The site on the Acinetobacter pyocin activator protein PrtN posed a mixed chemical problem: an antibody Fv had to cover nonpolar side chains while accommodating the arginines, lysines and acidic residues among them. All structures and binding outcomes here were predicted from modeled complexes, and none was measured.

Target sequence: MRAASNQNENLDTSMMLILRYKKPVVALRDIVGDYMPHLDIAVAKQRAAKCRLPFPAFKVDGNKSEYFVNLSDVALWLDSLQKESRKDWEAMNF

Starting Fv: VH: QVQLVQSGAEVKKPGASVKVSCKASGYTFTSYWYNWMRQAPGQGLEWMGWINPLFRLTKYADKFQGRVTFTLDTSISTAYMELSRLRSDDTAVYYCARYRGWTDEFFAYWGQGTLVTVSS VL: DVVMTQSPLSLPVTLGQPASISCRSSQSLVDENDNDYLHWYLQKPGQSPQLLIYKVSNRESGVPDRFSGSGSGTDFTLKISRVEAEDVGVYYCMQSLSAHDTFGQGTKLEIK

Here is the predicted structure of the unmutated complex.
């Protein structure tokens, strides 16, 4: 299942990710390298297999293919992290 | 701070359904995964599954597949567990719990539990 | 599913004495990064379970240092160096490596 993608909005995370990666679907290893630097790709694959990544991952072709992720799903995850962080920042009042 | 508050005790007849709620507060509801456990009287803990609110993905333990449904209402930061076709051996305390985070799959926060009694 | 087996299931202990609880898994709980996915919970009488130890040996915030965890792979131990009255309850180990989380049967600790 996939979350609904955002509408045609300027500066949204999904659009910025597509501009960076030049395609809407990318290998899991690229996302791990850029956004999850403390996670070994071997462990990331294990988590993908048991549906325990923070976003859906899928294989395109056969059991031995790499895992891929939809950049709109990655964007939704990153926005969720930012929303949580902003709440924490705003809760620190003076 | 972080709290999970569950709905009150319920008494049900065999064959009925029960829906237990778990209201979250103190954090962004959609950032974490919600797990359900149960504990029959005098017995140990049993994992029933989880729901990921951001993508509405679910995982159910095999024993409960086909009888349990996890749902959400994000507008009120509440997760639900519905168990159908109740039997007397479904009498238990049902707990919701949250993982610490997606990399830390252990239950750092627990609801207070909801007793569901199934009797004729 | 991964089967978790605790021993003993009943543990009467004299106040102030050490206690030890064993947990064994039917499969190794180690990943390729040498992380162990074994956690311990305490359920005090009339309460919800509470996290005690995570990833084998890490104490949760607020847990006294008389609690320690050890082990790797398939064999794990929770130790209490000096049992206090507040330690009474049921102790559970849990694995989170597989797609389905599973608990041990529980070990009931009592003061005798």
């Amino acid at each position: 299942m996939r979350a609904a993608s955002n509408q045609n909005e300027n500066l949204d995370t999904s659009m910025m990710l597509i501009l960076r990666y030049k395609k809407p679907v990318v290998a899991l290893r690229d996302i791990v390298g850029d956004y999850m630097p403390h996670l070994d790709i071997a462990v990331a694959k294990q988590r993908a297999a048991k549906c325990r990544l923070p976003f859906p991952a899928f294989k395109v072709d056969g059991n031995k293919s790499e895992y891929f992720v939809n950049l709109s799903d990655v964007a939704l995850w990153l926005d969720s992290l930012q929303k949580e962080s902003r709440k924490d920042w705003e809760a620190m009042n003076f | 701070q972080v709290q999970l508050v569950q709905s009150g005790a319920e008494v049900k007849k065999p064959g009925a359904s029960v829906k237990v709620s778990c209201k979250a507060s103190g954090y962004t509801f959609t950032s974490y995964w919600y797990n359900w456990m149960r504990q029959a009287p005098g017995q140990g803990l049993e994992w029933m599954g989880w729901i990921n609110p951001l993508f509405r993905l679910t995982k159910y333990a095999d024993k409960f597949q086909g009888r349990v449904t996890f749902t959400l209402d994000t507008s009120i930061s509440t997760a639900y567990m519905e168990l159908s076709r109740l039997r007397s051996d479904d009498t238990a305390v049902y707990y919701c719990a949250r993982y610490r985070g997606w990399t830390d799959e252990f239950f750092a926060y627990w609801g207070q539990g909801t007793l569901v009694t199934v009797s004729s | 599913d991964v089967v978790m087996t605790q021993s003993p299931l009943s543990l009467p202990v004299t106040l102030g004495q050490p206690a030890s609880i064993s947990c064994r898994s039917s499969q190794s709980l180690v990943d390729e990064n040498d992380n162990d996915y074994l956690h311990w919970y305490l359920q005090k009488p009339g309460q919800s379970p509470q996290l005690l130890i995570y990833k084998v040996s890490n104490r949760e915030s607020g847990v006294p240092d008389r609690f320690s965890g050890s082990g790797s792979g398939t064999d794990f131990t929770l130790k209490i160096s000096r049992v206090e009255a507040e330690d009474v309850g049921v102790y559970y180990c849990m694995q989170s490596l597989s797609a389905h989380d599973t608990f041990g049967q529980g070990t009931k600790l009592e003061i005798k």

Numbering ran sequentially along each chain. Residues labeled heavy or light belonged to the antibody, and all others to the target. Each variant was built on and compared with the best design so far, called the template.

Heavy Y32V and W33E replaced CDR-H1 rings that lay against Glu84 and against Arg52 and Leu53, respectively. Predicted binding weakened greatly relative to the template. The variant could not be placed reliably, suggesting that a carboxylate near Arg52 did not make up for the lost aromatic surface.

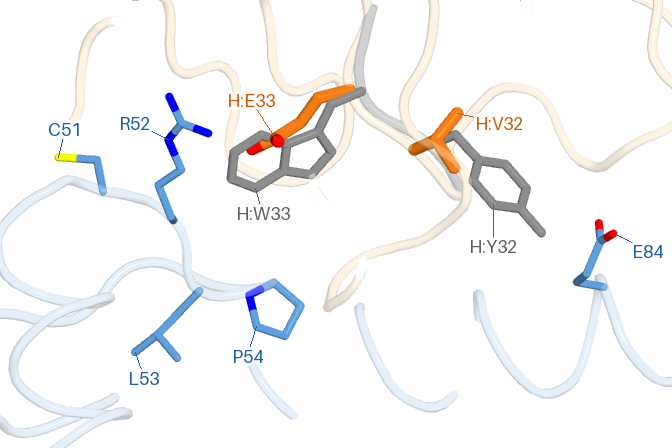
Heavy W33E and Y32V overlaid on the template pose near Arg52, Leu53 and Glu84, with old side chains gray, new ones orange and target residues blue. Dashes in these pictures mark polar contacts in a single prediction; the text counts only contacts that most of the models share.

Heavy S31H and W102M changed a serine hydrogen-bonded to Ser80 and a tryptophan that touched Met36, Leu39 and Pro54 while its backbone bonded to Arg47. The pair was predicted to be highly detrimental to binding. No dependable pose emerged; crowding near Ser80 or loss of the broad indole could have been responsible.

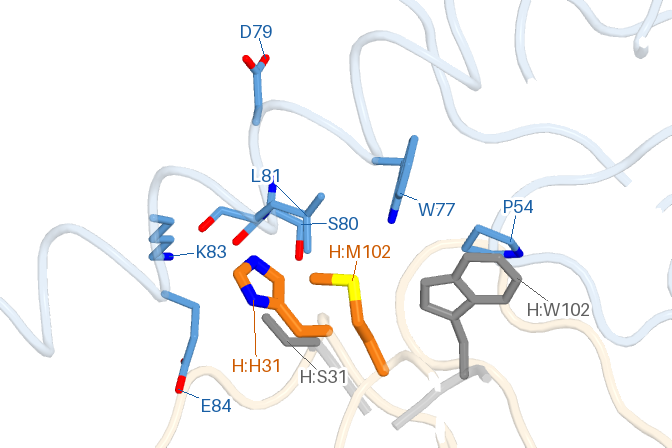
Heavy W102M and S31H overlaid on the template pose near Pro54, Trp77 and Ser80.

Heavy F55I and W102Y were combined with light E32F and D101E. Heavy Phe55 had contacted Phe55, Pro56, Asp73 and Leu76 of the target, and heavy Trp102 the Met36 patch; light Glu32 had touched Ala42, and light Asp101 had paired with Arg52. Modeled binding trailed far behind that of the template. The geometry was too uncertain to single out a cause.

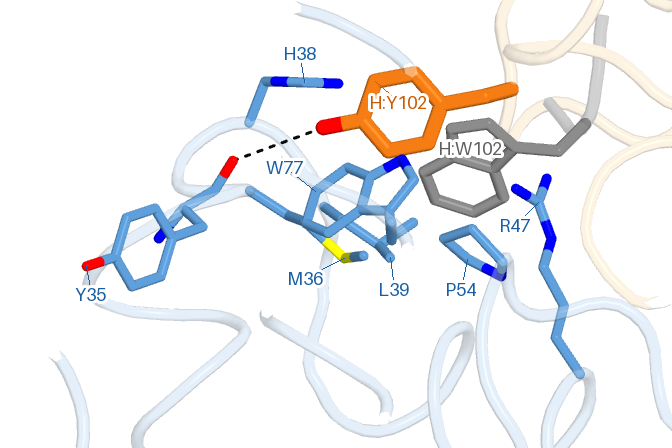
Heavy W102Y with Met36, Leu39, Arg47 and Pro54.

Heavy T28N and F55Y and light A99Y altered residues resting, respectively, on Lys83 and Glu84, the Pro56 patch, and Lys50. The computed consequence for complex formation was a large loss. No credible arrangement was found, possibly because one or both tyrosines lacked room.

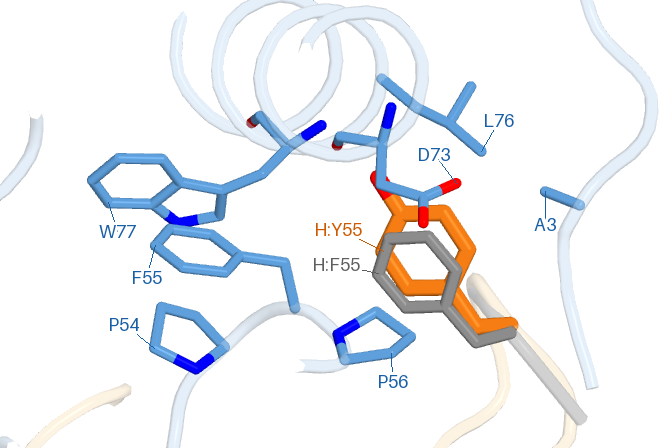
Heavy F55Y overlaid on the template pose near Pro56, Asp73 and Leu76.

Heavy T28F, S31N, W33F and T103L came together. In that order, the old residues had touched Lys83 and bonded to Glu84, bonded to Ser80, covered Arg52 and Leu53, and grazed Arg47. The result was a better predicted binder, which became the template. Heavy Phe28 spanned Ser80, Lys83 and Glu84, heavy Asn31 hydrogen-bonded to Ser80 and Glu84, and heavy Phe33 retained Arg52. The backbone bond to Arg47 passed from heavy Trp102 to heavy Leu103. Fuller coverage of the Ser80 helix plausibly helped, although no replacement was isolated.

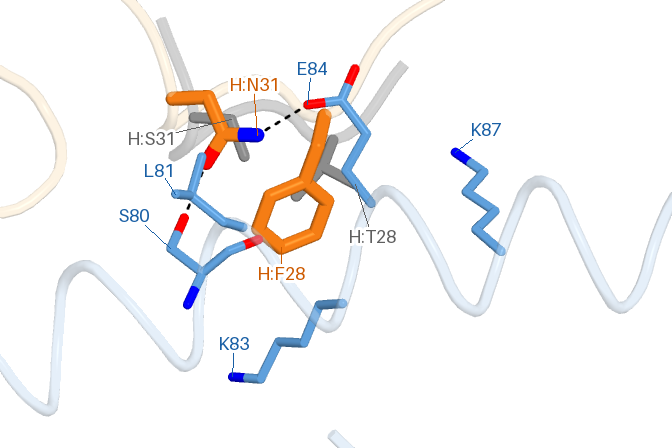
Heavy T28F and S31N with Ser80, Lys83 and Glu84.

Heavy N31S and L103T reverted the residues bonded to Ser80 and Glu84 and to Arg47, while light Y37H replaced a tyrosine hydrogen-bonded to Gln46. Predicted binding weakened relative to the template. Heavy Ser31 kept only its Ser80 bond, heavy Thr103 preserved the Arg47 bond, and light His37 had no stable partner. The shorter side chains may have reached the target less well.

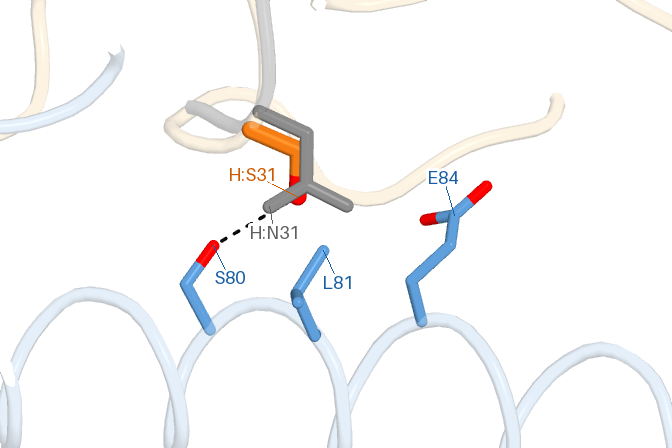
Heavy N31S with Ser80, Leu81 and Glu84.

Heavy L57I changed a leucine lying on Pro56, and light E32A a glutamate that now lacked any persistent contact. The pair was predicted to be beneficial for binding and was carried forward. Heavy Ile57 stayed on Pro56, while light Ala32 touched Ala42 and bonded to Gln46 through its backbone. Light Asp31 gained Val43, and light Tyr37 switched its hydrogen bond to Arg47. Removing an unpaired charge may have let CDR-L1 settle closer, though the isoleucine could also have contributed.

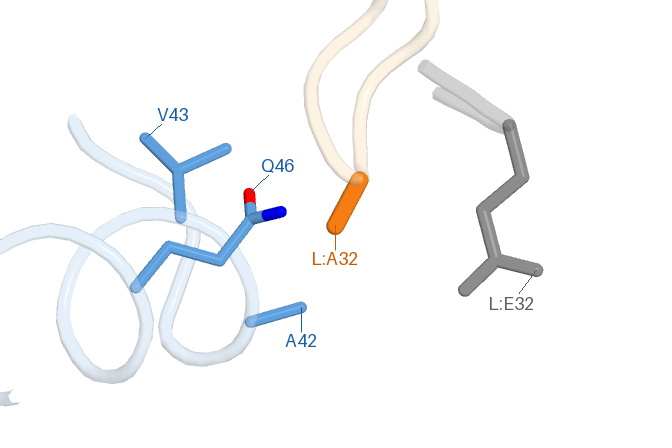
Light E32A with Ala42, Val43 and Gln46, the earlier binder overlaid on the new pose.

Heavy Y32F and F55L and light D31E and A32M affected, respectively, a marginal contact with Glu84, the ring on the Pro56 patch, the Val43 contact and the alanine against Ala42. Computed binding fell far short of the template's. The pose was unresolved; leucine may have underfilled the patch, or methionine crowded Ala42.

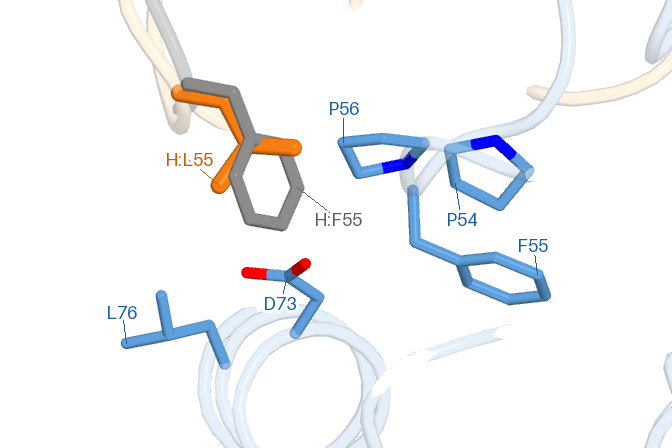
Heavy F55L with target Phe55, Pro56 and Leu76.

Heavy F33D, W50Q and L54W accompanied light S96E. The two old rings had flanked Arg52, heavy Leu54 had touched Leu76, Trp77 and Ser80, and the light Ser96 backbone had bonded to Lys50. The predicted effect on complex formation was a severe loss. No trustworthy placement remained, perhaps because packing was stripped from Arg52 while bulk was added against the helix.

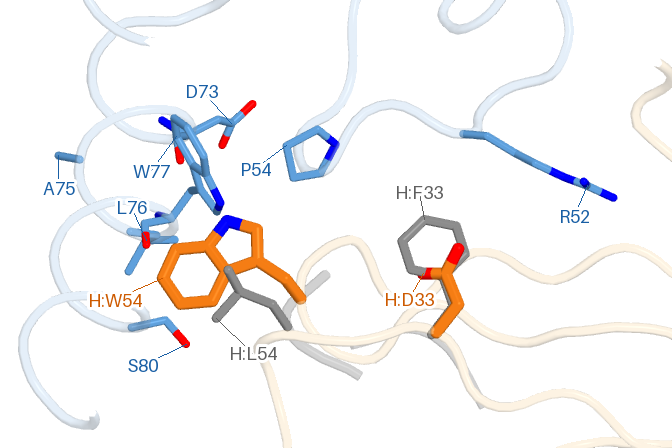
Heavy L54W and F33D overlaid on the template pose near Arg52, Leu76 and Trp77.

Heavy E105D shortened a glutamate that lay along Arg47 and Arg52 and formed salt bridges with Arg47 and Lys50; light V30A changed a residue without lasting target contact. The model indicated a worse binder. Heavy Asp105 paired with Lys50 and Arg52 but lost the packing and the Arg47 bridge, and light Tyr37 also released Arg47. Reach probably mattered as well as charge, although an indirect effect of light V30A remained possible.

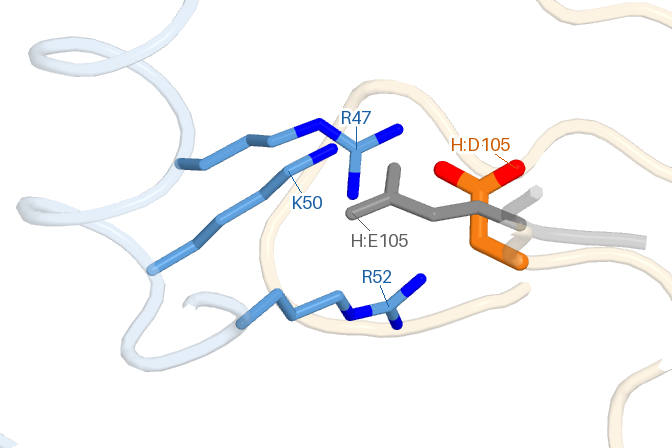
Heavy E105D with Arg47, Lys50 and Arg52.

Heavy Y27F, L54V and L103Y were joined by light D31G. The old residues had, respectively, brushed Glu84 and Lys87, covered Leu76, Trp77 and Ser80, touched His38 and Leu39, and rested on Val43. Predicted binding declined relative to the template. Heavy Tyr103 added a bond to the His38 backbone, but heavy Val54 reached only Leu76, heavy Phe27 disengaged, and light Gly31 merely skimmed Gln46. Lost packing apparently outweighed the new bond.

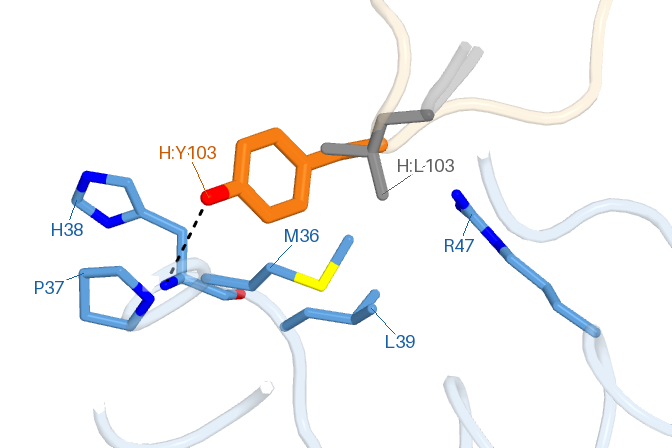
Heavy L103Y with His38, Leu39 and Arg47.

Heavy F28Y added a hydroxyl to the ring on Ser80, Lys83 and Glu84, alongside heavy D104S, at a residue grazing Arg47, and light N35I, at one with no regular partner. The set was predicted to benefit binding and became the template. Heavy Tyr28 kept its packing and added a hydrogen bond to Lys83 and a backbone bond to Glu84. Heavy Asn52, heavy Phe55 and heavy Leu103 all gained contact with Pro54. The hydroxyl offered a plausible explanation, but the other two replacements, though making no stable contact, may have adjusted the loops.

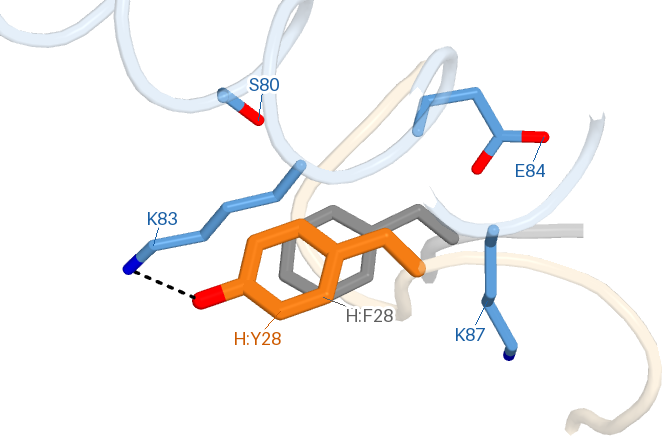
Heavy F28Y with Ser80, Lys83 and Glu84.

Heavy Y28R, N52D and L103K put charges in place of that tyrosine, an asparagine bonded to the Pro54 backbone, and a leucine on Met36, Leu39 and Pro54. Modeled binding lagged far behind the template's. No pose was well defined. Arginine near Lys83 may have been repelled, and the other charges were probably costly to bury.

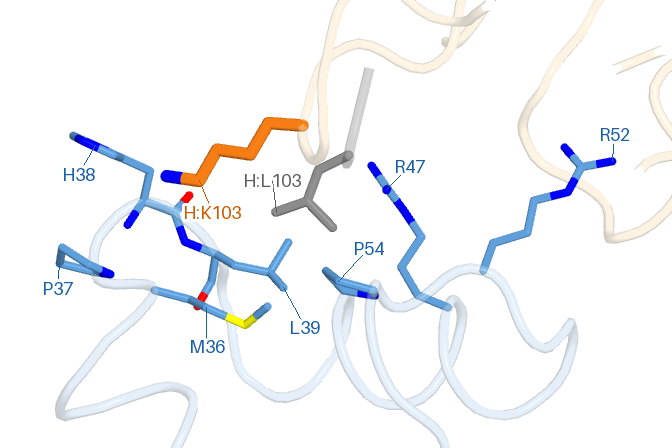
Heavy L103K overlaid on the template pose near Met36, Leu39 and Pro54.

Heavy Y28F removed the hydroxyl bonded to Lys83, and light D101T the carboxylate paired with Arg52. The computed consequence for the complex was a large loss. Heavy Phe28 still touched Lys83 and Glu84 without bonding to them, and light Thr101 offered Arg52 only a hydrogen bond. Because heavy Phe28 had served in earlier templates, the missing salt bridge was a likely contributor.

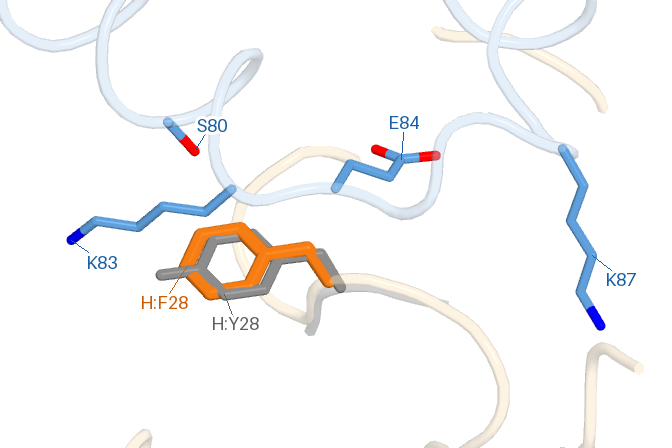
Heavy Y28F with Ser80, Lys83 and Glu84.

Heavy L54R, Y99W and W102Y replaced the leucine on Leu76, Trp77 and Ser80, a tyrosine hydrogen-bonded to Arg52, and the tryptophan now on Pro54 and Trp77. The prediction was a much worse binder. Heavy Arg54 bonded to Ser80 but left Trp77, heavy Trp99 touched Arg52 without bonding, and heavy Tyr102 contacted Pro54, Trp77 and Leu81. Heavy Asn52 and heavy Phe55 lost Pro54. A charge on nonpolar surface and poorer hydrogen bonding to Arg52 could each have contributed.

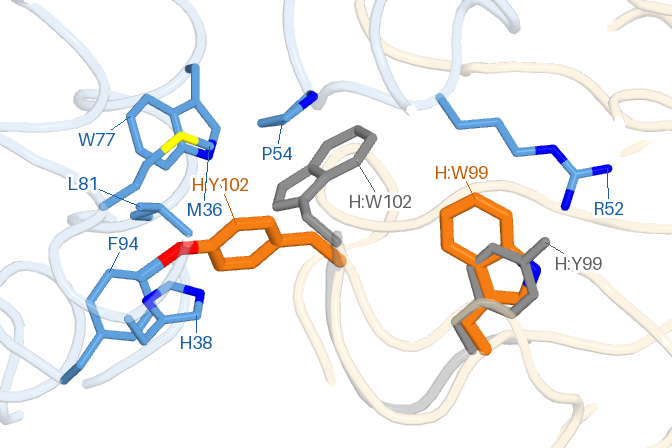
Heavy W102Y and Y99W with Arg52, Pro54, Trp77 and Leu81.

Heavy W50D and W102M removed indoles from Cys51 and Arg52 and from Pro54 and Trp77. In the same variant, light L97W and H100W changed a residue backbone-bonded to Lys50 and one just reaching Arg52. Predicted binding weakened relative to the template. Heavy Asp50 formed a salt bridge with Arg52 and light Trp97 added Gln46, but heavy Met102 kept only Pro54 and light Trp100 found no consistent partner. The gains seemingly did not repay the lost aromatic packing.

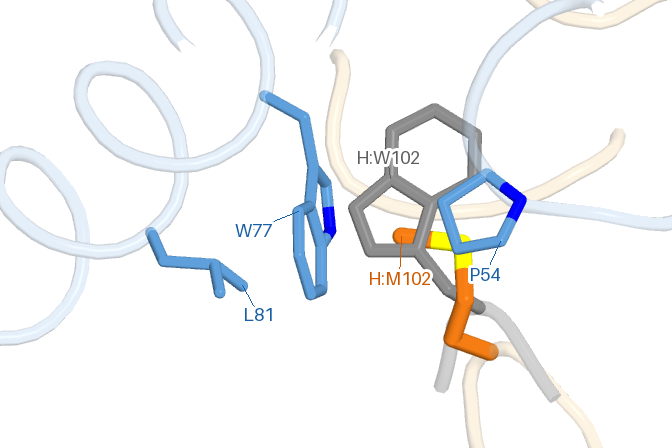
Heavy W102M with Pro54, Trp77 and Leu81.

Heavy Y27N replaced a tyrosine whose backbone bonded to Lys87, and light Y37W one that lay against and hydrogen-bonded to Arg47. The pair was predicted to be strongly detrimental. Heavy Asn27 touched Lys87 and bonded to Asp88, but heavy Tyr28 lost Lys83, and light Trp37 scarcely met Arg47. A shifted CDR-H1, a looser hold on Arg47, or both may have caused the decline.

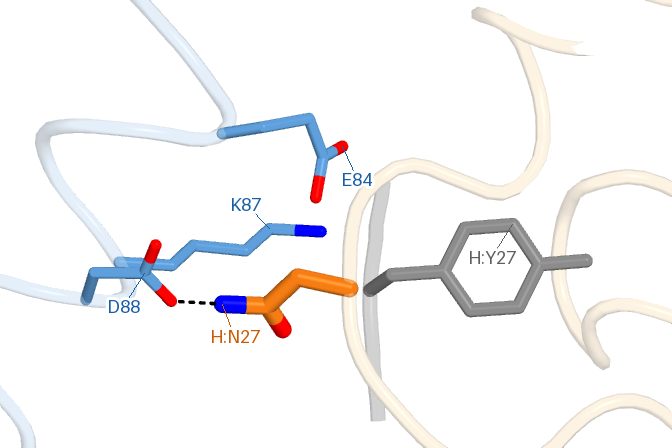
Heavy Y27N with Glu84, Lys87 and Asp88.

The best design overall was the template established by heavy F28Y and D104S with light N35I. Relative to the start it carried heavy T28Y, S31N, W33F, L57I, T103L and D104S and light E32A and N35I. It was predicted to bind far better than the start, with a confidently modeled interface.

Final Fv: VH: QVQLVQSGAEVKKPGASVKVSCKASGYYFTNYFYNWMRQAPGQGLEWMGWINPLFRITKYADKFQGRVTFTLDTSISTAYMELSRLRSDDTAVYYCARYRGWLSEFFAYWGQGTLVTVSS VL: DVVMTQSPLSLPVTLGQPASISCRSSQSLVDANDIDYLHWYLQKPGQSPQLLIYKVSNRESGVPDRFSGSGSGTDFTLKISRVEAEDVGVYYCMQSLSAHDTFGQGTKLEIK

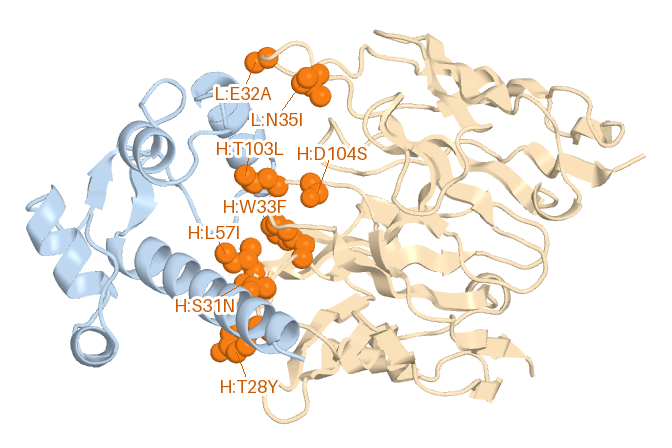
The final complex, with the target pale blue, the binder pale orange and side chains differing from the start as orange spheres.

Taken together, the predictions favored matching each part of the site with its own chemistry, although grouped replacements left individual contributions uncertain. The Ser80 to Glu84 stretch suited a ring and neutral hydrogen-bonding groups, supplied by heavy Tyr28 and heavy Asn31. The nonpolar surface around Leu39, Pro54, Pro56 and Trp77 suited aromatic residues at heavy 55 and 102 and aliphatic ones at heavy 54, 57 and 103. Arg47, Lys50 and Arg52 were best met by the carboxylates of heavy Glu105 and light Asp101, rings at heavy 33 and 50, and tyrosines at heavy 99 and light 37, supported by CDR-L3 backbone bonds. A small residue at light 32 fitted beside Ala42. The predictions disfavored variants that placed charges on the nonpolar surface, shrank heavy Phe55 or heavy Trp102, traded the rings around Arg52 for acids, or shortened or neutralized the salt-bridging side chains.